Mutations in a minibinder against a DUF2190 family protein

The target is a DUF2190 family protein from Enterobacterales, possibly a single domain of it. The site comprises its N-terminal tail, the strand that follows, and neighbouring strands and loops.

Target sequence: MVTQQVVLTTTVVATDTLTQQRLVSVTGGLCKSGDVPLGVAEVGGKAGDAVPVNVLGIIAVEAGGVIDAGAALAVDDQGRVVAGGGKTRSKRATEDGKPDTPQPEDPKPAEPTGDEPASATTVGIALDAASGEGQFIRVLWRV

Starting 82-residue minibinder: GTLYTYPVDFDVLKTIKVIKVTVKDGNIIVKLISIEKLSDNEYLWTVKEYYEKDGVETYLGTRKYYIPPKNDAKFRFTFFDQ

This is the structural model for those sequences.
Amino acid sequence: MVTQQVVLTTTVVATDTLTQQRLVSVTGGLCKSGDVPLGVAEVGGKAGDAVPVNVLGIIAVEAGGVIDAGAALAVDDQGRVVAGGGKTRSKRATEDGKPDTPQPEDPKPAEPTGDEPASATTVGIALDAASGEGQFIRVLWRV
Amino acid sequence: GTLYTYPVDFDVLKTIKVIKVTVKDGNIIVKLISIEKLSDNEYLWTVKEYYEKDGVETYLGTRKYYIPPKNDAKFRFTFFDQ
């Protein structure tokens, strides 16, 4: 039997509706792109409910699209995992595609503002492939 | 894959130490190992989880549940069968 291997589950009081096997932010709401992720809800809940959240281990998570095994993962706007940096980086591709000038970089190059938006935060590595949204995959949780 | 979610009454688990739940072609066994009081109203539960079929247990993992102060979570066990 191949399943998740959760090492640590904590509890939070939900601040909005949470969905089973979707991401939860550190504020207790459904985690969306740009939020700071805490973990993955073991069950769903409504605002005010105390909800178990898995924060360490190999955790099953709902995919938001096609993912290859081994991909670095980010969160979408529905609390699902997606292959990291895909579409959300397109606006930065004009400069991140080339990291600024070689690598050393930090602020130097262009304008956009370079500094990193948290929207590209990686939450872990896919241990399974997903052929489309709504599938559950194992994630090595690495926040 | 298939999710199996079932509510667990932690007062029952605390009393009987072992919960056995039937799944598609076997059983999930949850064994309470310890409950550590970390401070006032703050606890760490440790359980071991197994898949059993035809009398053979396969270890799935050891999970800790952290219960912070002033949190009143209802715990559930979810297993993912890929």

All structures and outcomes here are computed predictions, untested by experiment. Each design is made from, and compared with, the best one so far, called the baseline. Residues belong to the binder unless marked as the target's.

1. The design combines Y65→L, F80→Q and Q82→D. Y65, in strand 5, rests on target T9; F80, in strand 6, lies against target A60, F136 and R138; terminal Q82 touches target V2 and hydrogen-bonds to target D128. With these mutations, the binder is predicted to grip the target far worse. No reliable complex emerges. Replacing a well-packed ring with a polar amide is a plausible cause, though the effects cannot be separated.

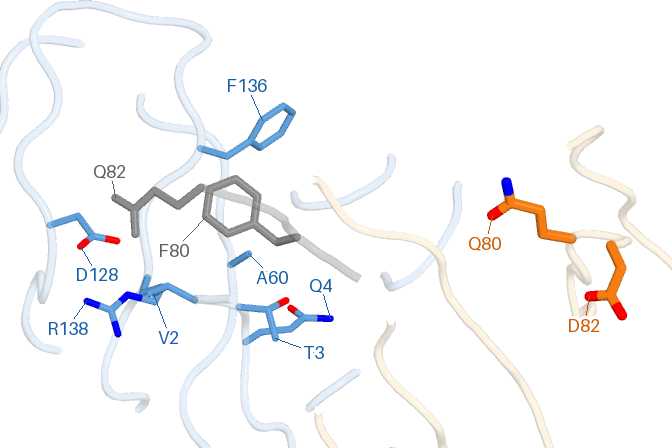
F80→Q and Q82→D overlaid on the baseline pose near target V2, A60, D128 and F136, with old side chains gray, new ones orange and target residues blue. These views use one predicted model apiece and draw its polar contacts as dashes; the description keeps to bonds found in a majority of the models.

2. P68→D and N71→E alter the loop between strands 5 and 6. Both original residues touch target T11, and N71 also hydrogen-bonds to it. With this pair, the binder is expected to hold the target far less firmly. Its placement becomes uncertain, so contacts cannot show which mutation is responsible.

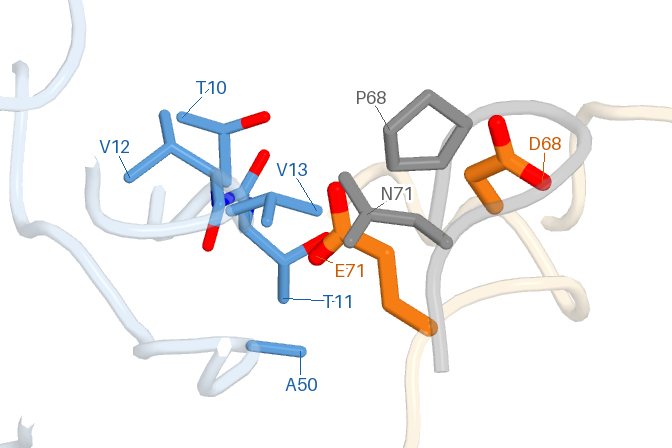
P68→D and N71→E overlaid on the baseline pose near target T11, V13 and A50.

3. N71→F accompanies T78→K. N71 meets target T11, while T78, in strand 6, hydrogen-bonds to target Q4 and E42. Relative to the baseline, predicted binding deteriorates sharply, with no dependable pose. Both mutations put a larger side chain in place of a small hydrogen-bonding one, and either could be costly.

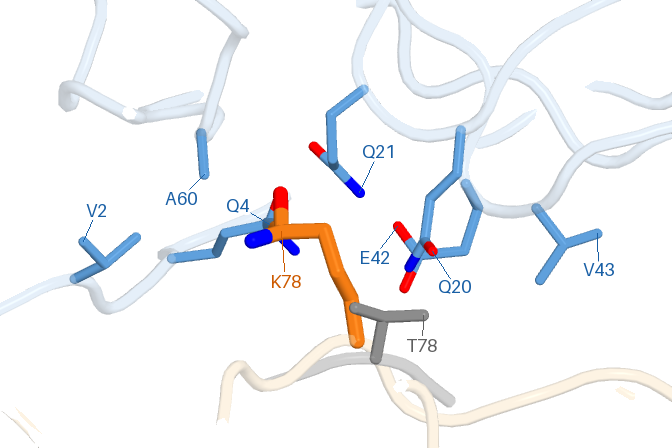
T78→K with target Q4, Q21, E42 and V43.

4. The mutations are Y66→L, D72→K and R76→Y. Y66, in strand 5, pairs with the backbone of target T9 and touches target T10; loop residue D72 grazes target A50; R76, in strand 6, leans on target V43. In silico, affinity improves, and this design becomes the baseline. L66 contacts target L8 and T10 and extends the backbone pairing to target T11. Y76 stays against target V43, and K72 has no lasting contact. Longer strand pairing and more hydrophobic packing may both contribute.

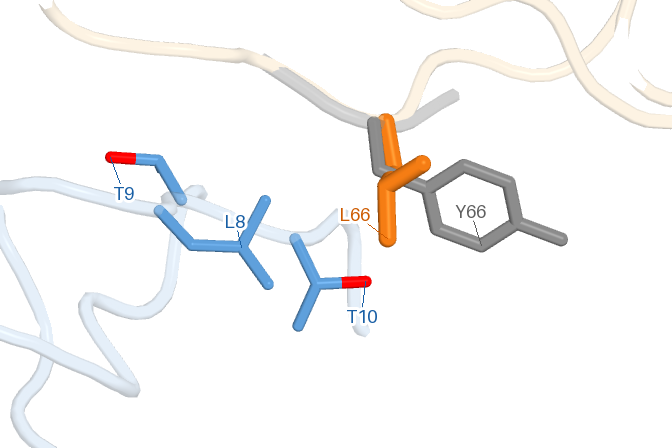
Y66→L with target L8, T9 and T10.

5. Consider F80→V, at a residue that lies against target A60 and F136 and whose backbone hydrogen-bonds to target T3. The mutation greatly hurts predicted binding, and no pose is assigned with confidence. Valine is still hydrophobic, so the position probably needs the reach or flat face of the ring.

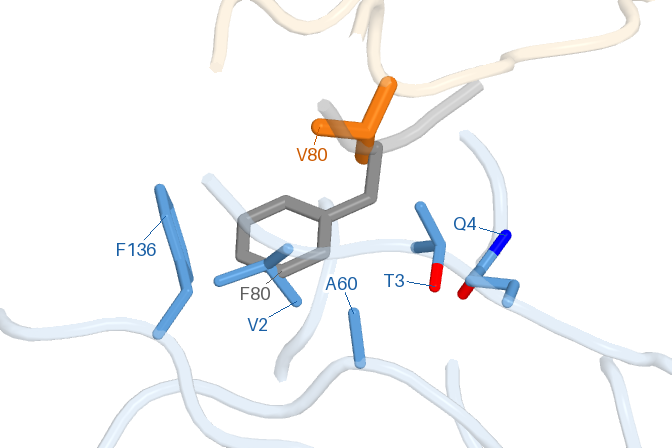
F80→V with target T3, A60 and F136.

6. T78→K, now alone, replaces a threonine that sits against target E42 and hydrogen-bonds to it and to target Q4. The binder bearing it is predicted to stick worse than the baseline. K78 reaches target Q21 and bonds to the backbone of target E42, but the bond to that glutamate's side chain is gone and no salt bridge replaces it. A short hydroxyl seems to fit here better than a long, positive side chain.

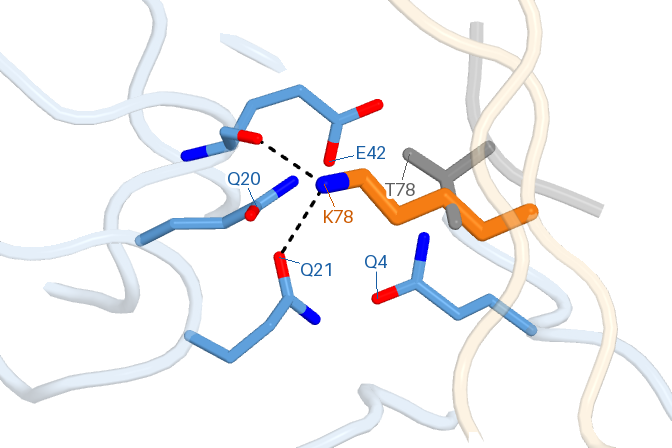
T78→K near target Q4, Q21 and E42, with the baseline binder overlaid on the new pose.

7. R63→V is paired with Q82→N. R63, in strand 5, touches target V6, hydrogen-bonds to target T9 and forms a salt bridge with target E42; Q82 meets target V2 and D128. With these mutations, the modelled grip is far worse, and the binder has no reliable placement. Valine cannot form the salt bridge, and the shorter asparagine may fall short of its partner.

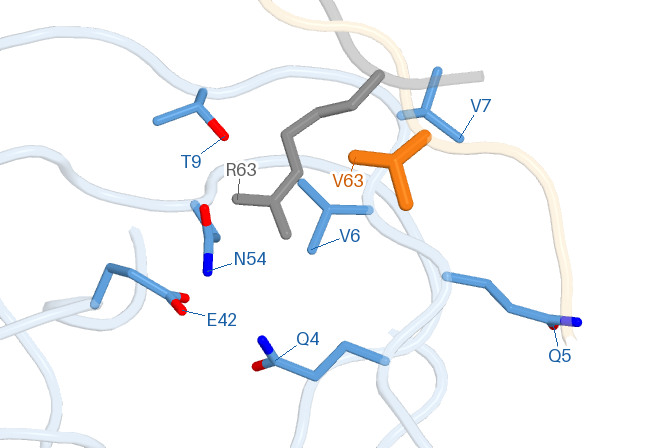
R63→V with target V6, T9, E42 and N54.

8. P68→D, on its own, replaces the loop proline resting on target T11. With it, the binder is predicted to hold the target far more firmly, and the mutation is carried forward. D68 only brushes target T11, but A73 gains contact with target V51 and P52, and Y76 with target E42, while L60 and T78 give up backbone hydrogen bonds. Removing proline's constraint may let the loop settle differently. This casts suspicion on N71→E in design 2, although that baseline differs.

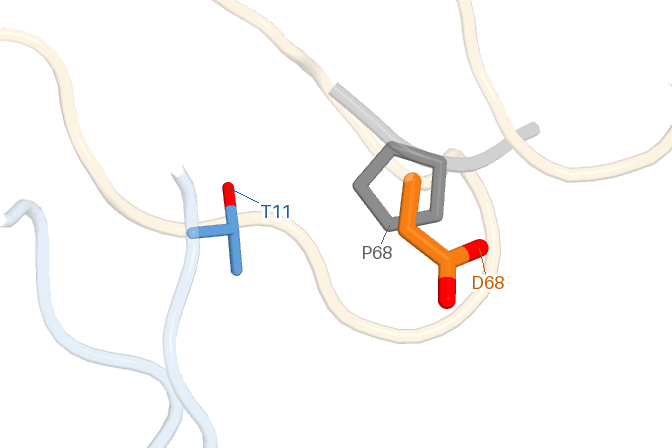
P68→D with target T11.

9. G61→Q adds a side chain at a strand 5 position with no persistent target contact. Relative to the baseline, predicted binding deteriorates. Q61 touches target Q5 and bonds to the backbone of target V6, and F75 gains contact with target T9 and P52. However, R63 loses its hydrogen bonds to target T9 and N54, and Y76 leaves target P52. In this setting, the losses may outweigh the gains.

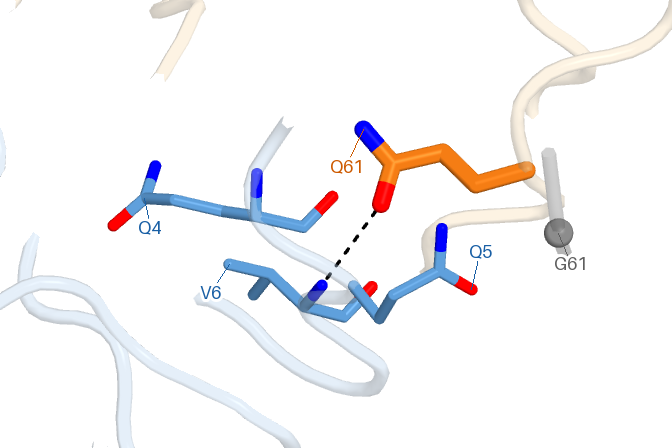
G61→Q with target Q4, Q5 and V6.

10. Y76→R restores the starting residue where tyrosine lies against target E42, V43 and P52. In silico, affinity declines steeply. R76 finds no stable contact despite the nearby glutamate, and F80 parts from target F136. The ring appears to help seat strand 6, which suggests that R76→Y contributes to the gain in design 4.

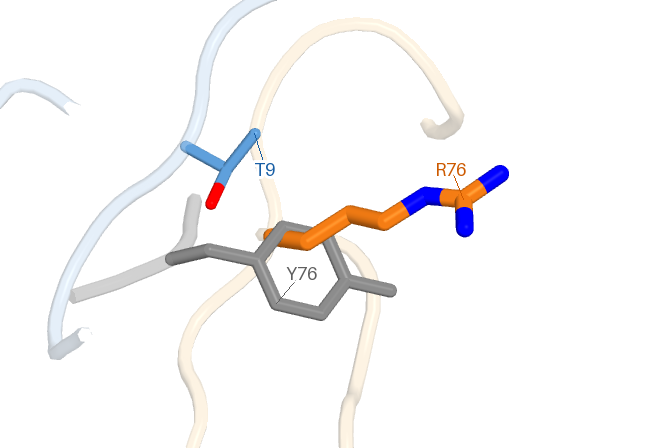
Y76→R near target T9, with the baseline binder overlaid on the new pose.

11. Consider L60→F, L66→I and D68→E together. L60, in strand 5, skims target T3 and Q5; L66 contacts target L8 and T10 within the paired strands; D68 grazes target T11. The combination greatly hurts predicted binding and leaves no trustworthy pose. Isoleucine's branching near the backbone could disturb the packing at 66, but the larger residues at 60 and 68 remain possible causes.

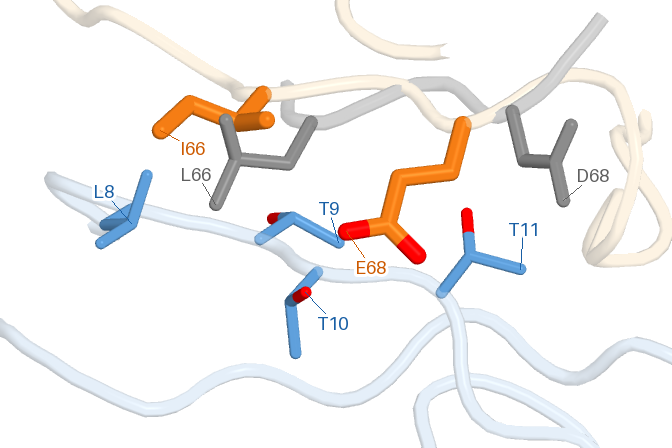
L66→I and D68→E overlaid on the baseline pose near target L8, T9, T10 and T11.

12. G61→Q is combined with K64→Y. G61 has no regular partner, and K64, in strand 5, pairs with target V7 and T9 through its backbone alone. The binder bearing both is predicted to stick better and becomes the baseline. Y64 keeps the pairing and adds packing against target V7. Q61 and F75 make the contacts seen in design 9, but R63 now retains its hydrogen bonds. Since G61→Q alone is unfavorable on the same baseline, the gain appears to depend on K64→Y, perhaps because its ring covers the valine.

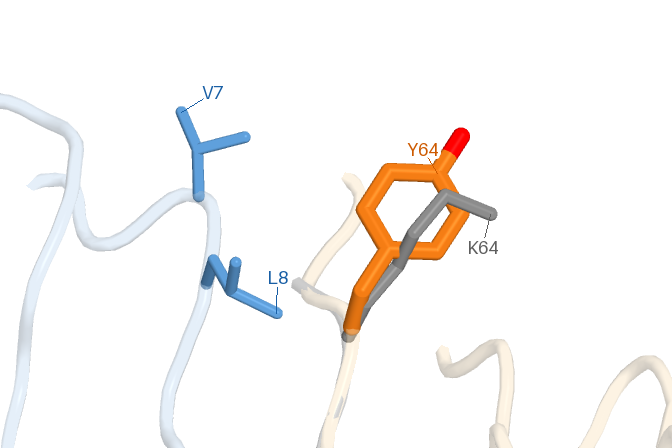
K64→Y with target V7 and L8.

13. The design carries Y65→Q, L66→D and D81→L. Y65 touches target T9, L66 lies against target L8 and T10, and D81, in strand 6, brushes target M1. With these mutations, the binder is predicted to grip far worse. Q65 still meets target T9, and L81 rests on target M1. D66 hydrogen-bonds to target T10 but loses target L8 and the backbone pairing with target T11. A charge at this hydrophobic contact is a likely cost, though not an isolated one.

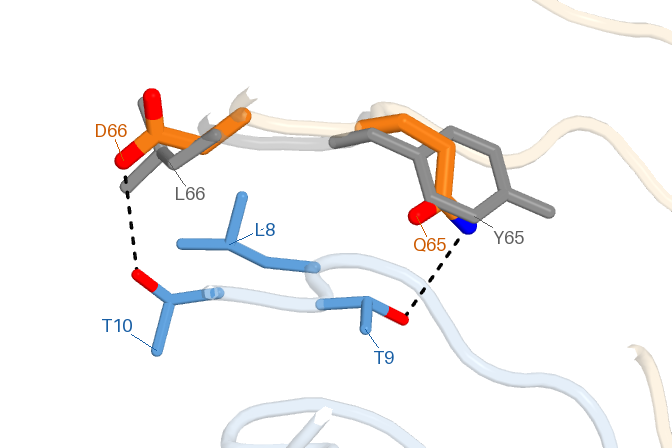
Y65→Q and L66→D with target L8, T9 and T10.

14. K24→R, Y65→I and F79→I come together. Loop residue K24 touches target M1, Y65 touches target T9, and F79, in strand 6, spans target M1, V2 and T3. With this set, the binder is expected to hold the target much less firmly. I65 keeps its contact, but I79 reaches only target M1, which R24 and Y4 no longer engage. Poorer coverage of the target's tail may account for part of the decline.

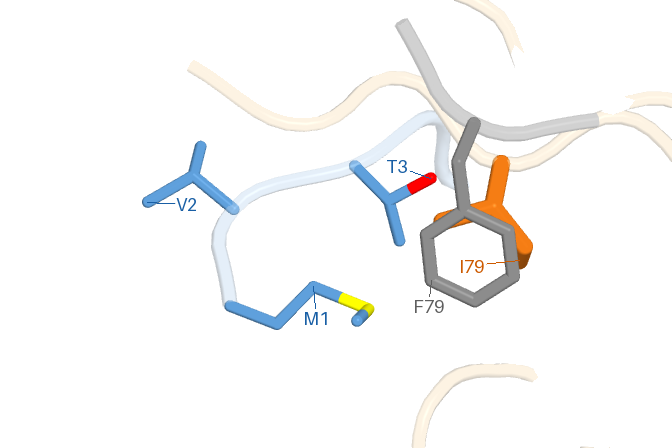
F79→I with target M1, V2 and T3.

15. The mutations are R63→V, Y64→E and Y76→F. R63 bonds to target T9, E42 and N54, Y64 covers target V7, and Y76 meets target E42 and V43. Relative to the baseline, predicted binding deteriorates sharply, and no credible complex forms. R63→V is shared with design 7, which points toward the arginine's polar network, although neither design tests it alone.

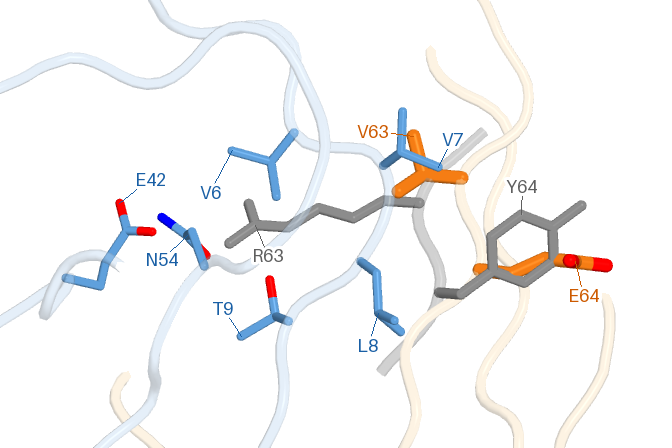
R63→V and Y64→E overlaid on the baseline pose near target V7, T9, E42 and N54.

16. N71→W changes a loop residue that now sits against target V13. In silico, affinity falls far below the baseline. W71 contacts target A50 instead, while A73 loses target V51, F80 loses target T3 and Y4 loses target M1. The bulky ring probably displaces the loop, with effects that travel along the interface.

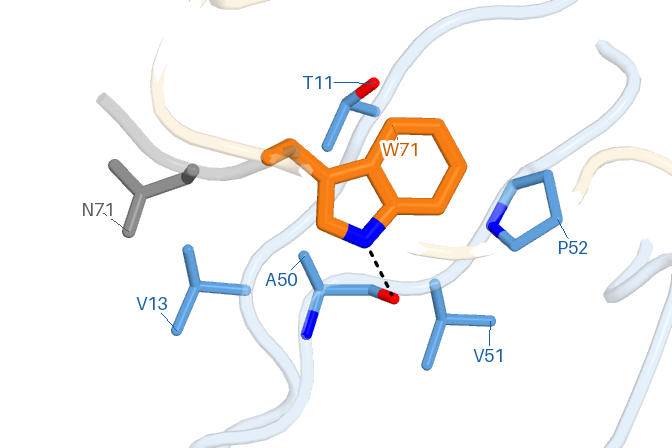
N71→W with target V13, A50, V51 and P52.

17. Consider N71→E with F79→Y, where N71 touches target V13 and F79 spans target M1, V2 and T3. The pair greatly hurts predicted binding. E71 stays on target V13, but Y79 loses target V2, Y4 and K24 leave target M1, and A73 leaves target V51. The added hydroxyl may unsettle the tail, but N71→E also occurs in the unfavorable design 2, so either mutation could be responsible.

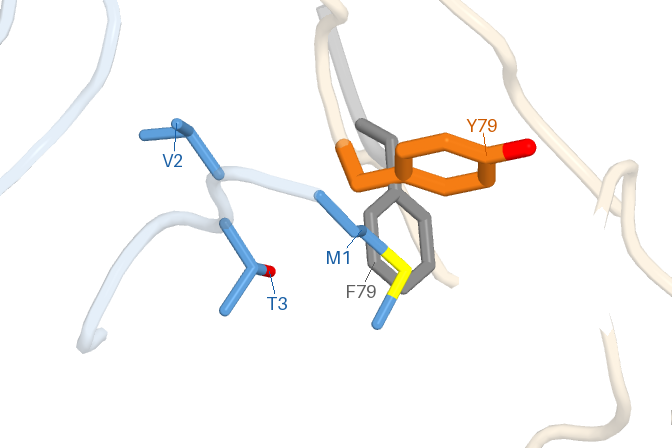
F79→Y with target M1, V2 and T3.

The best overall is design 12, which has a confidently modelled interface and is predicted to bind far better than the start. It carries G61→Q, K64→Y, Y66→L, P68→D, D72→K and R76→Y.

Final sequence: GTLYTYPVDFDVLKTIKVIKVTVKDGNIIVKLISIEKLSDNEYLWTVKEYYEKDGVETYLQTRYYLIDPKNKAKFYFTFFDQ

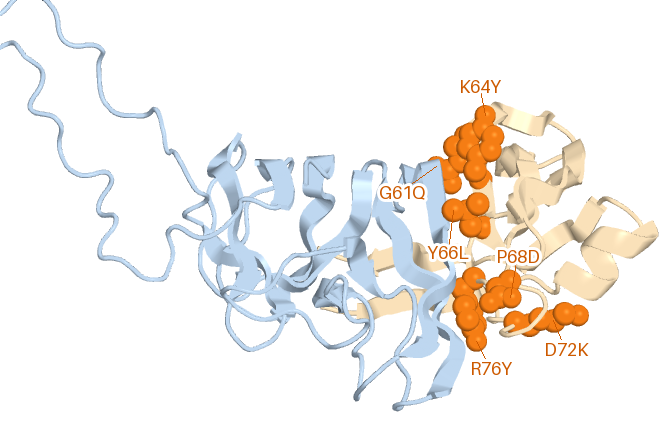
The final complex, with the target pale blue, the binder pale orange and side chains that differ from the start as orange spheres.

The predictions favor a binder whose strand 5 pairs with the backbone of target V7, T9 and T11 and covers the adjacent hydrophobic side chains, with tyrosine at 64 for target V7 and leucine at 66 for target L8. Arginine at 63 appears to anchor a polar network with target T9, E42 and N54. Along strand 6, single mutations support tyrosine at 76 against target E42 and V43, a small hydroxyl at 78 for target E42, and phenylalanine at 80 against target A60 and F136. Phenylalanine at 79, over the target's tail, has less direct support. In the connecting loop, aspartate is favored over proline at 68, and asparagine is best retained at 71.

The predictions argue against a smaller side chain at 80, long positive ones at 76 or 78, a bulky ring at 71, and glutamine at 61 without tyrosine at 64. Valine at 63, aspartate at 66 and glutamate at 71 also look unfavorable, though only on the evidence of combined mutations.